An arginine rises from the β-sheet of bS6, a protein of the bacterial small ribosomal subunit, placing a positive charge beside a patch of hydrophobic side chains. It offers a partner both a charged tip to pair with and a long stem to lean against.

The target sequence is: MPIYESIFVCPPDLSTEELEELARKFEKIITQGQGKVISCNKLGRRKLGYEIKGYKEGFMYCLNFNSPPTLIAELEKNYRVTDKVIRHLIVKVDKKKLKEEKATSEESKDEEGKESPTSDV

The starting design is a helical minibinder of 66 residues: SEEAERQYRRIYRRTKRAFKKALEEGKVKISKEKIKNFMDIFEIMSEDLEELKRIERLFEELLKNQ

Co-folded model of the target and the binder:
């Protein structure tokens, strides 16, 4: 099942609760489309580089997930119709670890499903 | 750090050059809206070298498969 990374930007005048509800909405779209959310990273408040829709700042989120390719059009449509999403992207990615994926494997086991978890502690 | 700033500048210039070239040559099959979204997000995600490297990788993937 393909891996995707999606980034979306929200207005800074949303409450924390509204932001979390929005992120939860998109996560639910993924899971209802038979996808699986790997992670949801809050990238924080950022300057937008220029004024967009009257805003100079925004909140950024990064979602990593597995899904069937057929889900992507639906997720993108949902981003587009949601006024609280200033900018968005979805990109199909190869099996790239977000971080802390050691390429060294001292115990060489040629076994699929031996994907190390994304934690090094 | 100065090292992170050097890498940021290098990646930023390289990505903008590749983006401009792709638009001029008409080799991209992605909408101008998607390209604009990507470029705006690219400019926003520049405080951390890891984020900048991630965005460059996503740009490469975008050009290949989207």
């Amino acid at each position: 099942m393909p891996i995707y990374e999606s980034i979306f930007v929200c207005p800074p005048d949303l409450s924390t609760e509204e932001l979390e509800e929005l992120a939860r909405k998109f996560e639910k779209i993924i899971t209802q489309g038979q996808g699986k959310v790997i992670s949801c990273n809050k990238l924080g408040r950022r300057k937008l580089g220029y004024e967009i829709k009257g805003y100079k700042e925004g909140f950024m989120y990064c979602l990593n997930f597995n899904s069937p390719p057929t889900l992507i059009a639906e997720l993108e449509k949902n981003y587009r119709v949601t006024d609280k999403v200033i900018r968005h992207l979805i990109v199909k990615v190869d099996k790239k670890k977000l971080k802390e994926e050691k390429a060294t494997s001292e115990e060489s086991k040629d076994e699929e499903g031996k994907e190390s978890p994304t934690s090094d502690v | 750090s100065e090292e992170a700033e050097r890498q940021y500048r290098r990646i930023y210039r390289r990505t903008k050059r590749a983006f401009k070239k792709a638009l001029e040559e008409g080799k991209v099959k992605i909408s101008k809206e998607k390209i604009k979204n990507f470029m705006d997000i690219f400019e926003i995600m520049s405080e951390d070298l890891e984020e900048l490297k991630r965005i460059e990788r996503l740009f490469e993937e975008l050009l290949k498969n989207q």

All structures here are predicted, and every effect on binding is computed from them rather than measured.

The arginine is the target's R87. From the binder's second helix, D40 pairs with it, N37 hydrogen-bonds to the backbone of neighbouring H88, and I41, I44 and M45 cover the patch around target I7 and M60. From the third helix, E51 and R54 form salt bridges with target R46 and E5. Each variant is made from the best design so far, called the template.

The first variant carries E61->S in the third helix, and predicted binding is essentially unchanged. The glutamate rests against target V93, close to the like charge of D94, whereas serine only grazes that stretch. Relief of repulsion may offset the lost packing. The template stays.

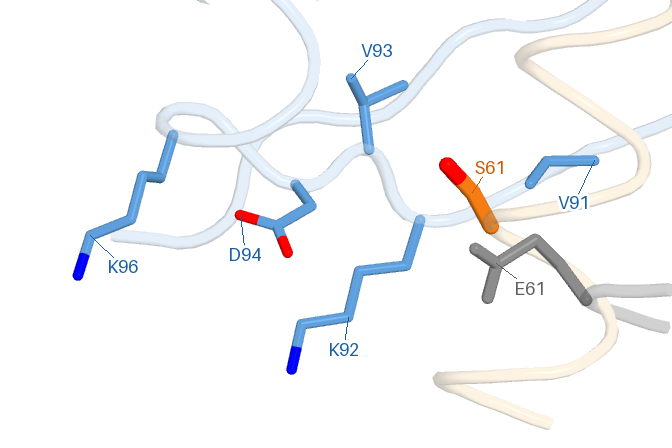
E61->S, with the old side chain in gray, the new one in orange, and target V91, K92, V93 and D94 in blue. Each close-up shows one of several predicted models, with close polar atoms joined by dashes; a bond that most other predictions lack is treated as absent in the text.

Together, E50->M, E51->V and R54->H in the third helix are predicted to impair binding. Position 50 has no lasting target contact in either form. Valine gives up the salt bridge to target R46, which binder D48 takes over, and histidine replaces the bridge to target E5 with hydrogen bonds to E5 and E101. Poorer charge pairing is a plausible cause, though no single change can be blamed.

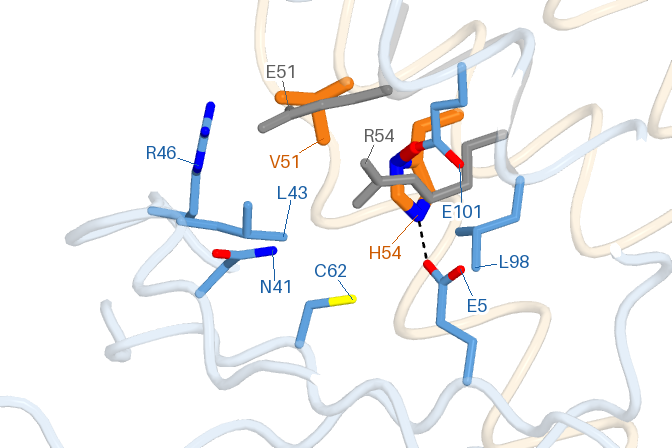
R54->H and E51->V near target E5, L43, R46 and E101.

With I44->V in the second helix, predicted binding is weaker. Valine touches the same target residues, R46, L48 and M60, but with one carbon fewer it may fill the space less well. Elsewhere, binder F38 gains contact with target V91, while binder N37 loses its hold on H88.

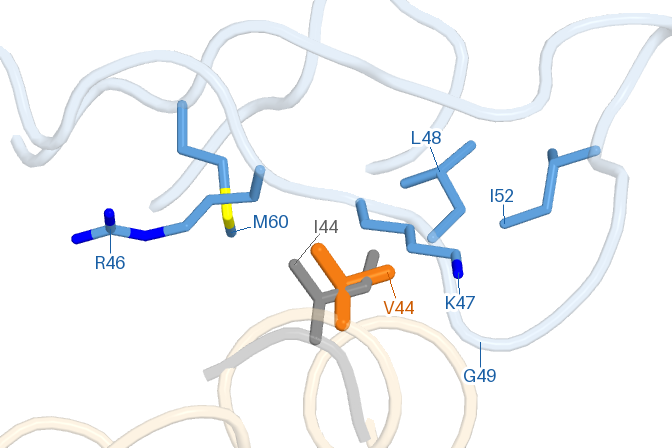
I44->V among target R46, L48 and M60.

The change E5->R, in the binder's first helix, leaves the ranking about level. The glutamate has no steady partner on the target, and arginine merely brushes T118 near the target's C-terminus, so the charge here seems to matter little.

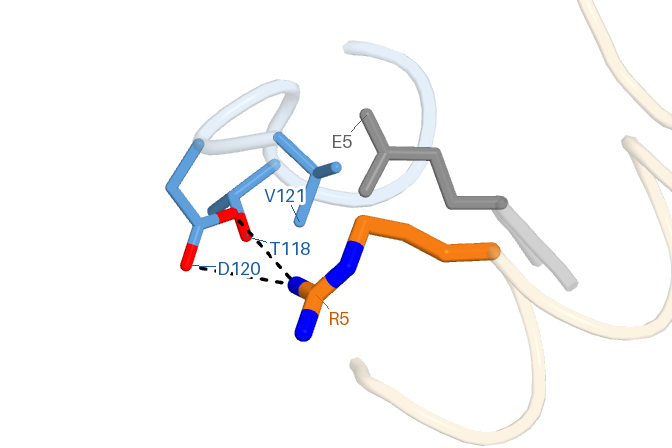
Binder E5->R near target T118, D120 and V121, with the old binder laid onto the new pose.

I44->E is expected to hurt binding severely. Isoleucine lies against target R46, L48 and M60, but the glutamate variant cannot be placed reliably, so its contacts are unknown. A likely explanation is the cost of stripping water from a carboxylate in a largely hydrophobic site, even with arginines nearby.

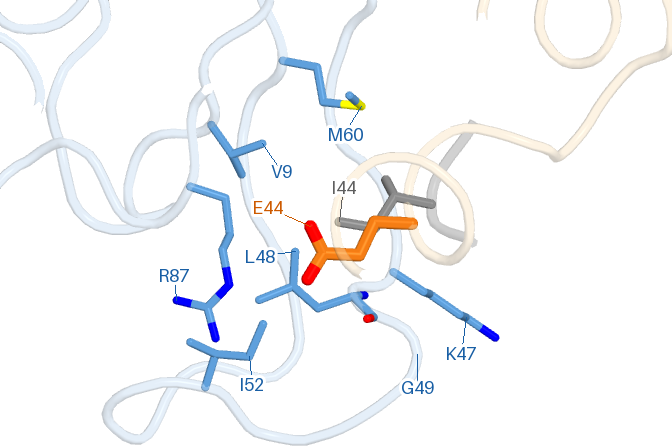
I44->E laid onto the template's pose, near target V9, L48, M60 and R87.

Combining I11->L, N37->Q and E61->S, one in each helix, has no clear effect on predicted binding. Position 11 stays off the interface, and S61 again only skims the region of target V93. Glutamine loses the asparagine's bond to the target H88 backbone, and binder K36 and D40 lose contacts with target Y50, while binder K34 gains a bond to the backbone of target I90. These shifts may cancel, and the starting design remains the template.

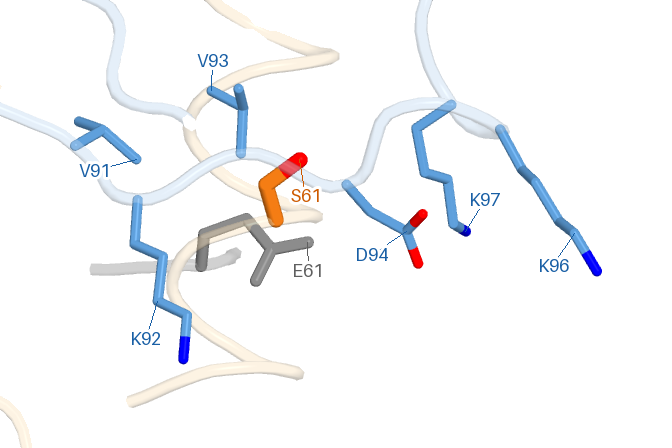
E61->S beside target V93, D94 and K97.

The change E51->D in the third helix brings a predicted gain. Both acids form a salt bridge with target R46, but aspartate does so on a shorter side chain. New contacts appear elsewhere, joining binder E33, L58 and K64 to target R80, I7 and D94 respectively. The shorter link may let the helices settle more favorably on the target. This variant becomes the template.

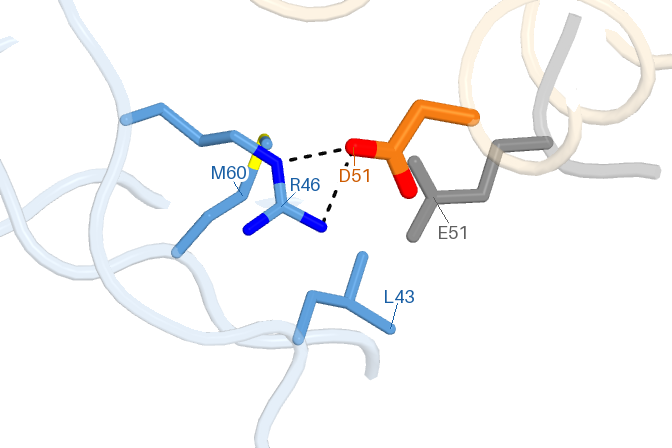
E51->D with target L43, R46 and M60.

On that template, L58->F in the third helix ranks lower. Leucine lies against target E5, I7 and V91, and phenylalanine keeps these contacts while also reaching L89. Farther along, however, binder K64 loses its salt bridge to target D94, and binder N65 its bond to the K92 backbone. The bulkier ring may push the end of the helix out of place.

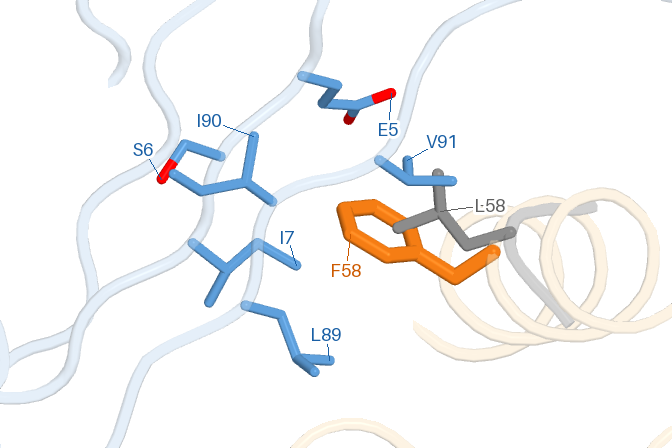
L58->F near target E5, I7, L89 and V91, with the old binder laid onto the new pose.

A variant with N37->S, I44->L and R54->M shows a predicted loss. Serine keeps the bond to the target H88 backbone but not the asparagine's packing, and leucine retains the isoleucine's contacts while adding target V9. Methionine touches target C62, giving up the arginine's salt bridges to E5 and E101 and its contact with L43. The missing charge pairs are a reasonable suspect, but the effects cannot be separated.

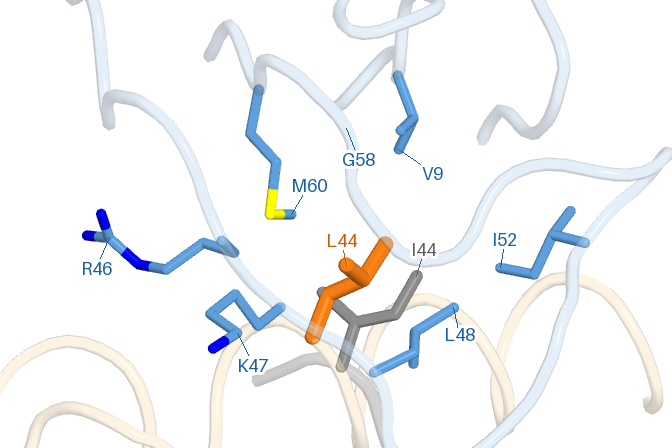
I44->L among target V9, R46, L48 and M60.

K64->R, near the end of the third helix, is predicted to be neutral. The lysine's salt bridge to target D94 dwindles to a glancing contact with arginine, which suggests that this peripheral pair contributes little. Lysine is retained.

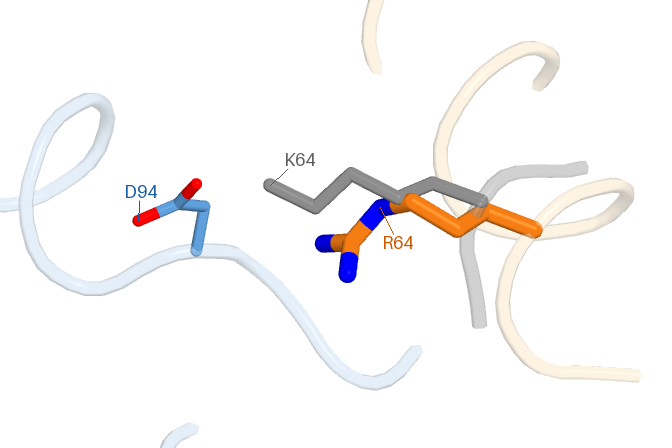
K64->R beside target D94.

When N37->H, D40->Q and R54->I are made together, predicted binding is far weaker. In the template, these positions supply the backbone bond to target H88, the contacts with Y50 and R87, and the salt bridges to E5 and E101. No dependable arrangement of the complex emerges for the variant, perhaps because polar anchors on both helices are replaced at once.

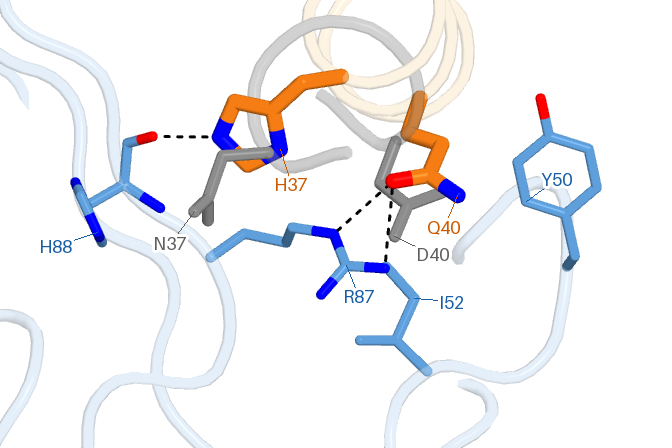
D40->Q and N37->H with target Y50, I52, R87 and H88.

E61->S, now made on the template containing D51, is predicted to improve binding. Here the glutamate touches target V93, bonds to the D94 backbone and pairs with K97, yet still sits near the negative charge of D94. Serine keeps only the packing against V93. Removing the repulsion may count for more in this setting than in the starting design, where the change is neutral, although the contacts do not establish why. The variant becomes the template.

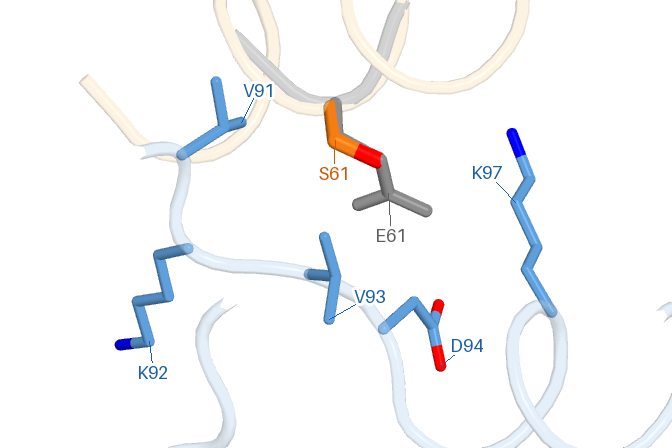
E61->S near target V93, D94 and K97.

The change E43->K in the second helix produces a large predicted loss. Neither residue makes steady contact with the target, but binder N37 loses its hydrogen bond and packing with target H88, and binder R54 parts from target C62. The effect appears indirect, and the contacts do not account for its size.

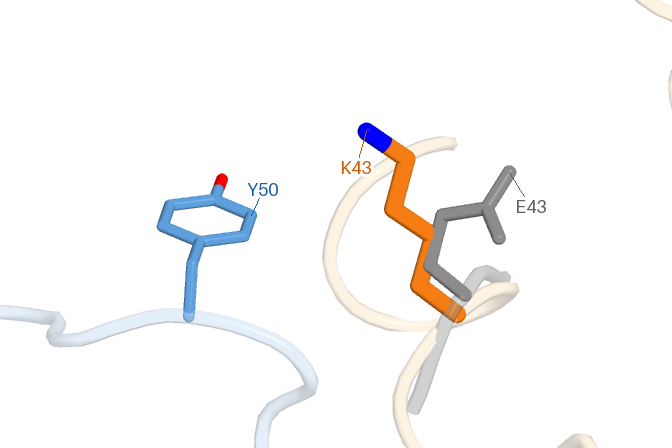
E43->K beside target Y50.

Made alone, N37->Q is expected to hurt binding. Asparagine lies against target R87 and H88 and bonds to the H88 backbone, whereas the longer glutamine only brushes E76, H88 and L89. As in the earlier variant containing Q37, binder K34 gains a bond to the target I90 backbone while binder K36 and D40 lose contacts with Y50. In this setting, the longer amide seems to find no firm partner.

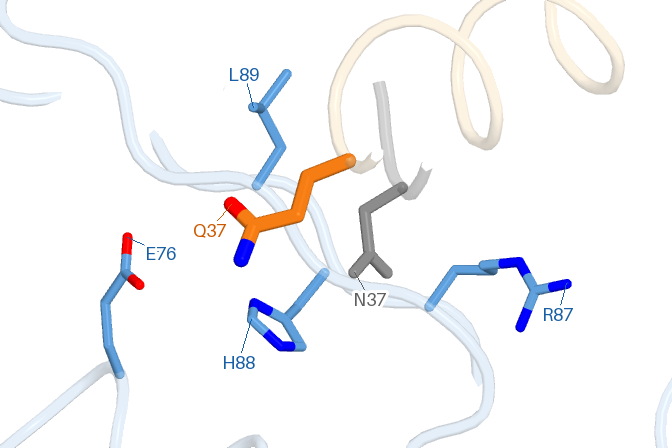
N37->Q among target E76, R87, H88 and L89.

The variant combining N37->Q, I41->M and E43->K, all in the second helix, ranks higher. Q37 now hydrogen-bonds to target E76 and H88, in place of the asparagine's backbone bond. Methionine keeps the isoleucine's contacts with target I7, R87, H88 and L89 and extends to V9. K43 lies against target Y50, which E43 does not hold, while binder K36 and D40 release that ring.

Two of these changes are predicted to impair binding on their own, so the effects are not additive. Flexible methionine may seat the helix so that glutamine and lysine find partners, but it is never tested alone and cannot take sole credit. All three pass into the template.

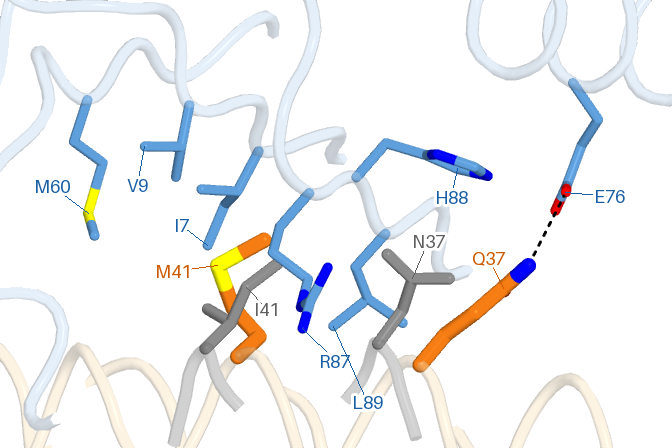
I41->M and N37->Q with target I7, V9, E76, R87 and H88.

With F19->R in the first helix, predicted binding is weaker. Neither side chain has a steady target contact, so the interface offers no explanation. Replacing an aromatic ring with a charge may disturb the binder's own packing, and the change is dropped.

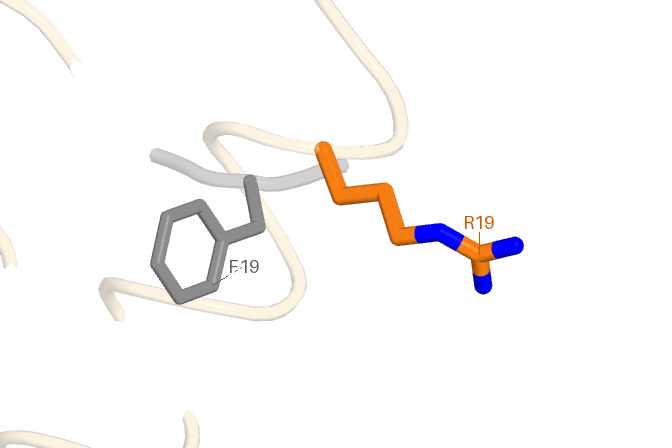
F19->R, with no target residue close enough to be drawn.

The best design therefore carries N37->Q, I41->M, E43->K, E51->D and E61->S. It ranks far above the start, and its interface is predicted with confidence.

Its sequence is: SEEAERQYRRIYRRTKRAFKKALEEGKVKISKEKIKQFMDMFKIMSEDLEDLKRIERLFESLLKNQ

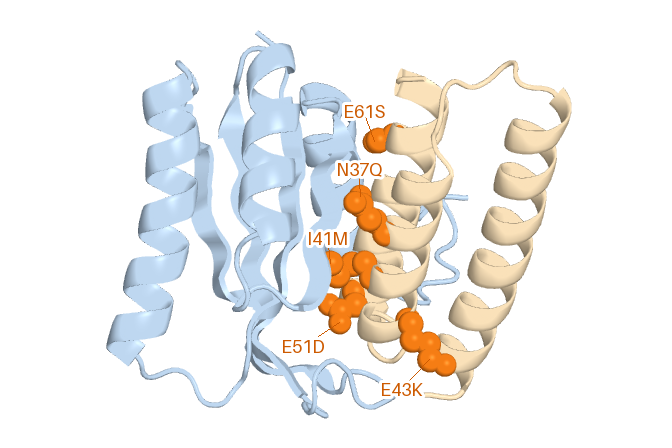
The final complex, with the target in pale blue, the binder in pale orange and side chains that differ from the start as orange spheres.

Against bS6, the predictions favor a closely fitted hydrophobic centre bordered by complementary charges. Binder F38, M41, I44, M45 and L58 cover the surface formed by target I7, V9, L48, M60, L89 and V91. Shape matters here: isoleucine is preferred to valine at 44, and leucine to phenylalanine at 58. Around this centre, the favored designs keep an acid at 40 for target R87, a short acid at 51 for target R46, and arginine at 54 for target E5. Once D51 is present, a small neutral residue is preferred at 61, near target D94.

Binder position 37 is best served by an amide that can hydrogen-bond to target H88, either asparagine or, in the company of M41 and K43, glutamine. The predictions argue against an acid at 44, against combined changes that strip away the bordering salt bridges, against arginine at 19, and against introducing Q37 or K43 on its own.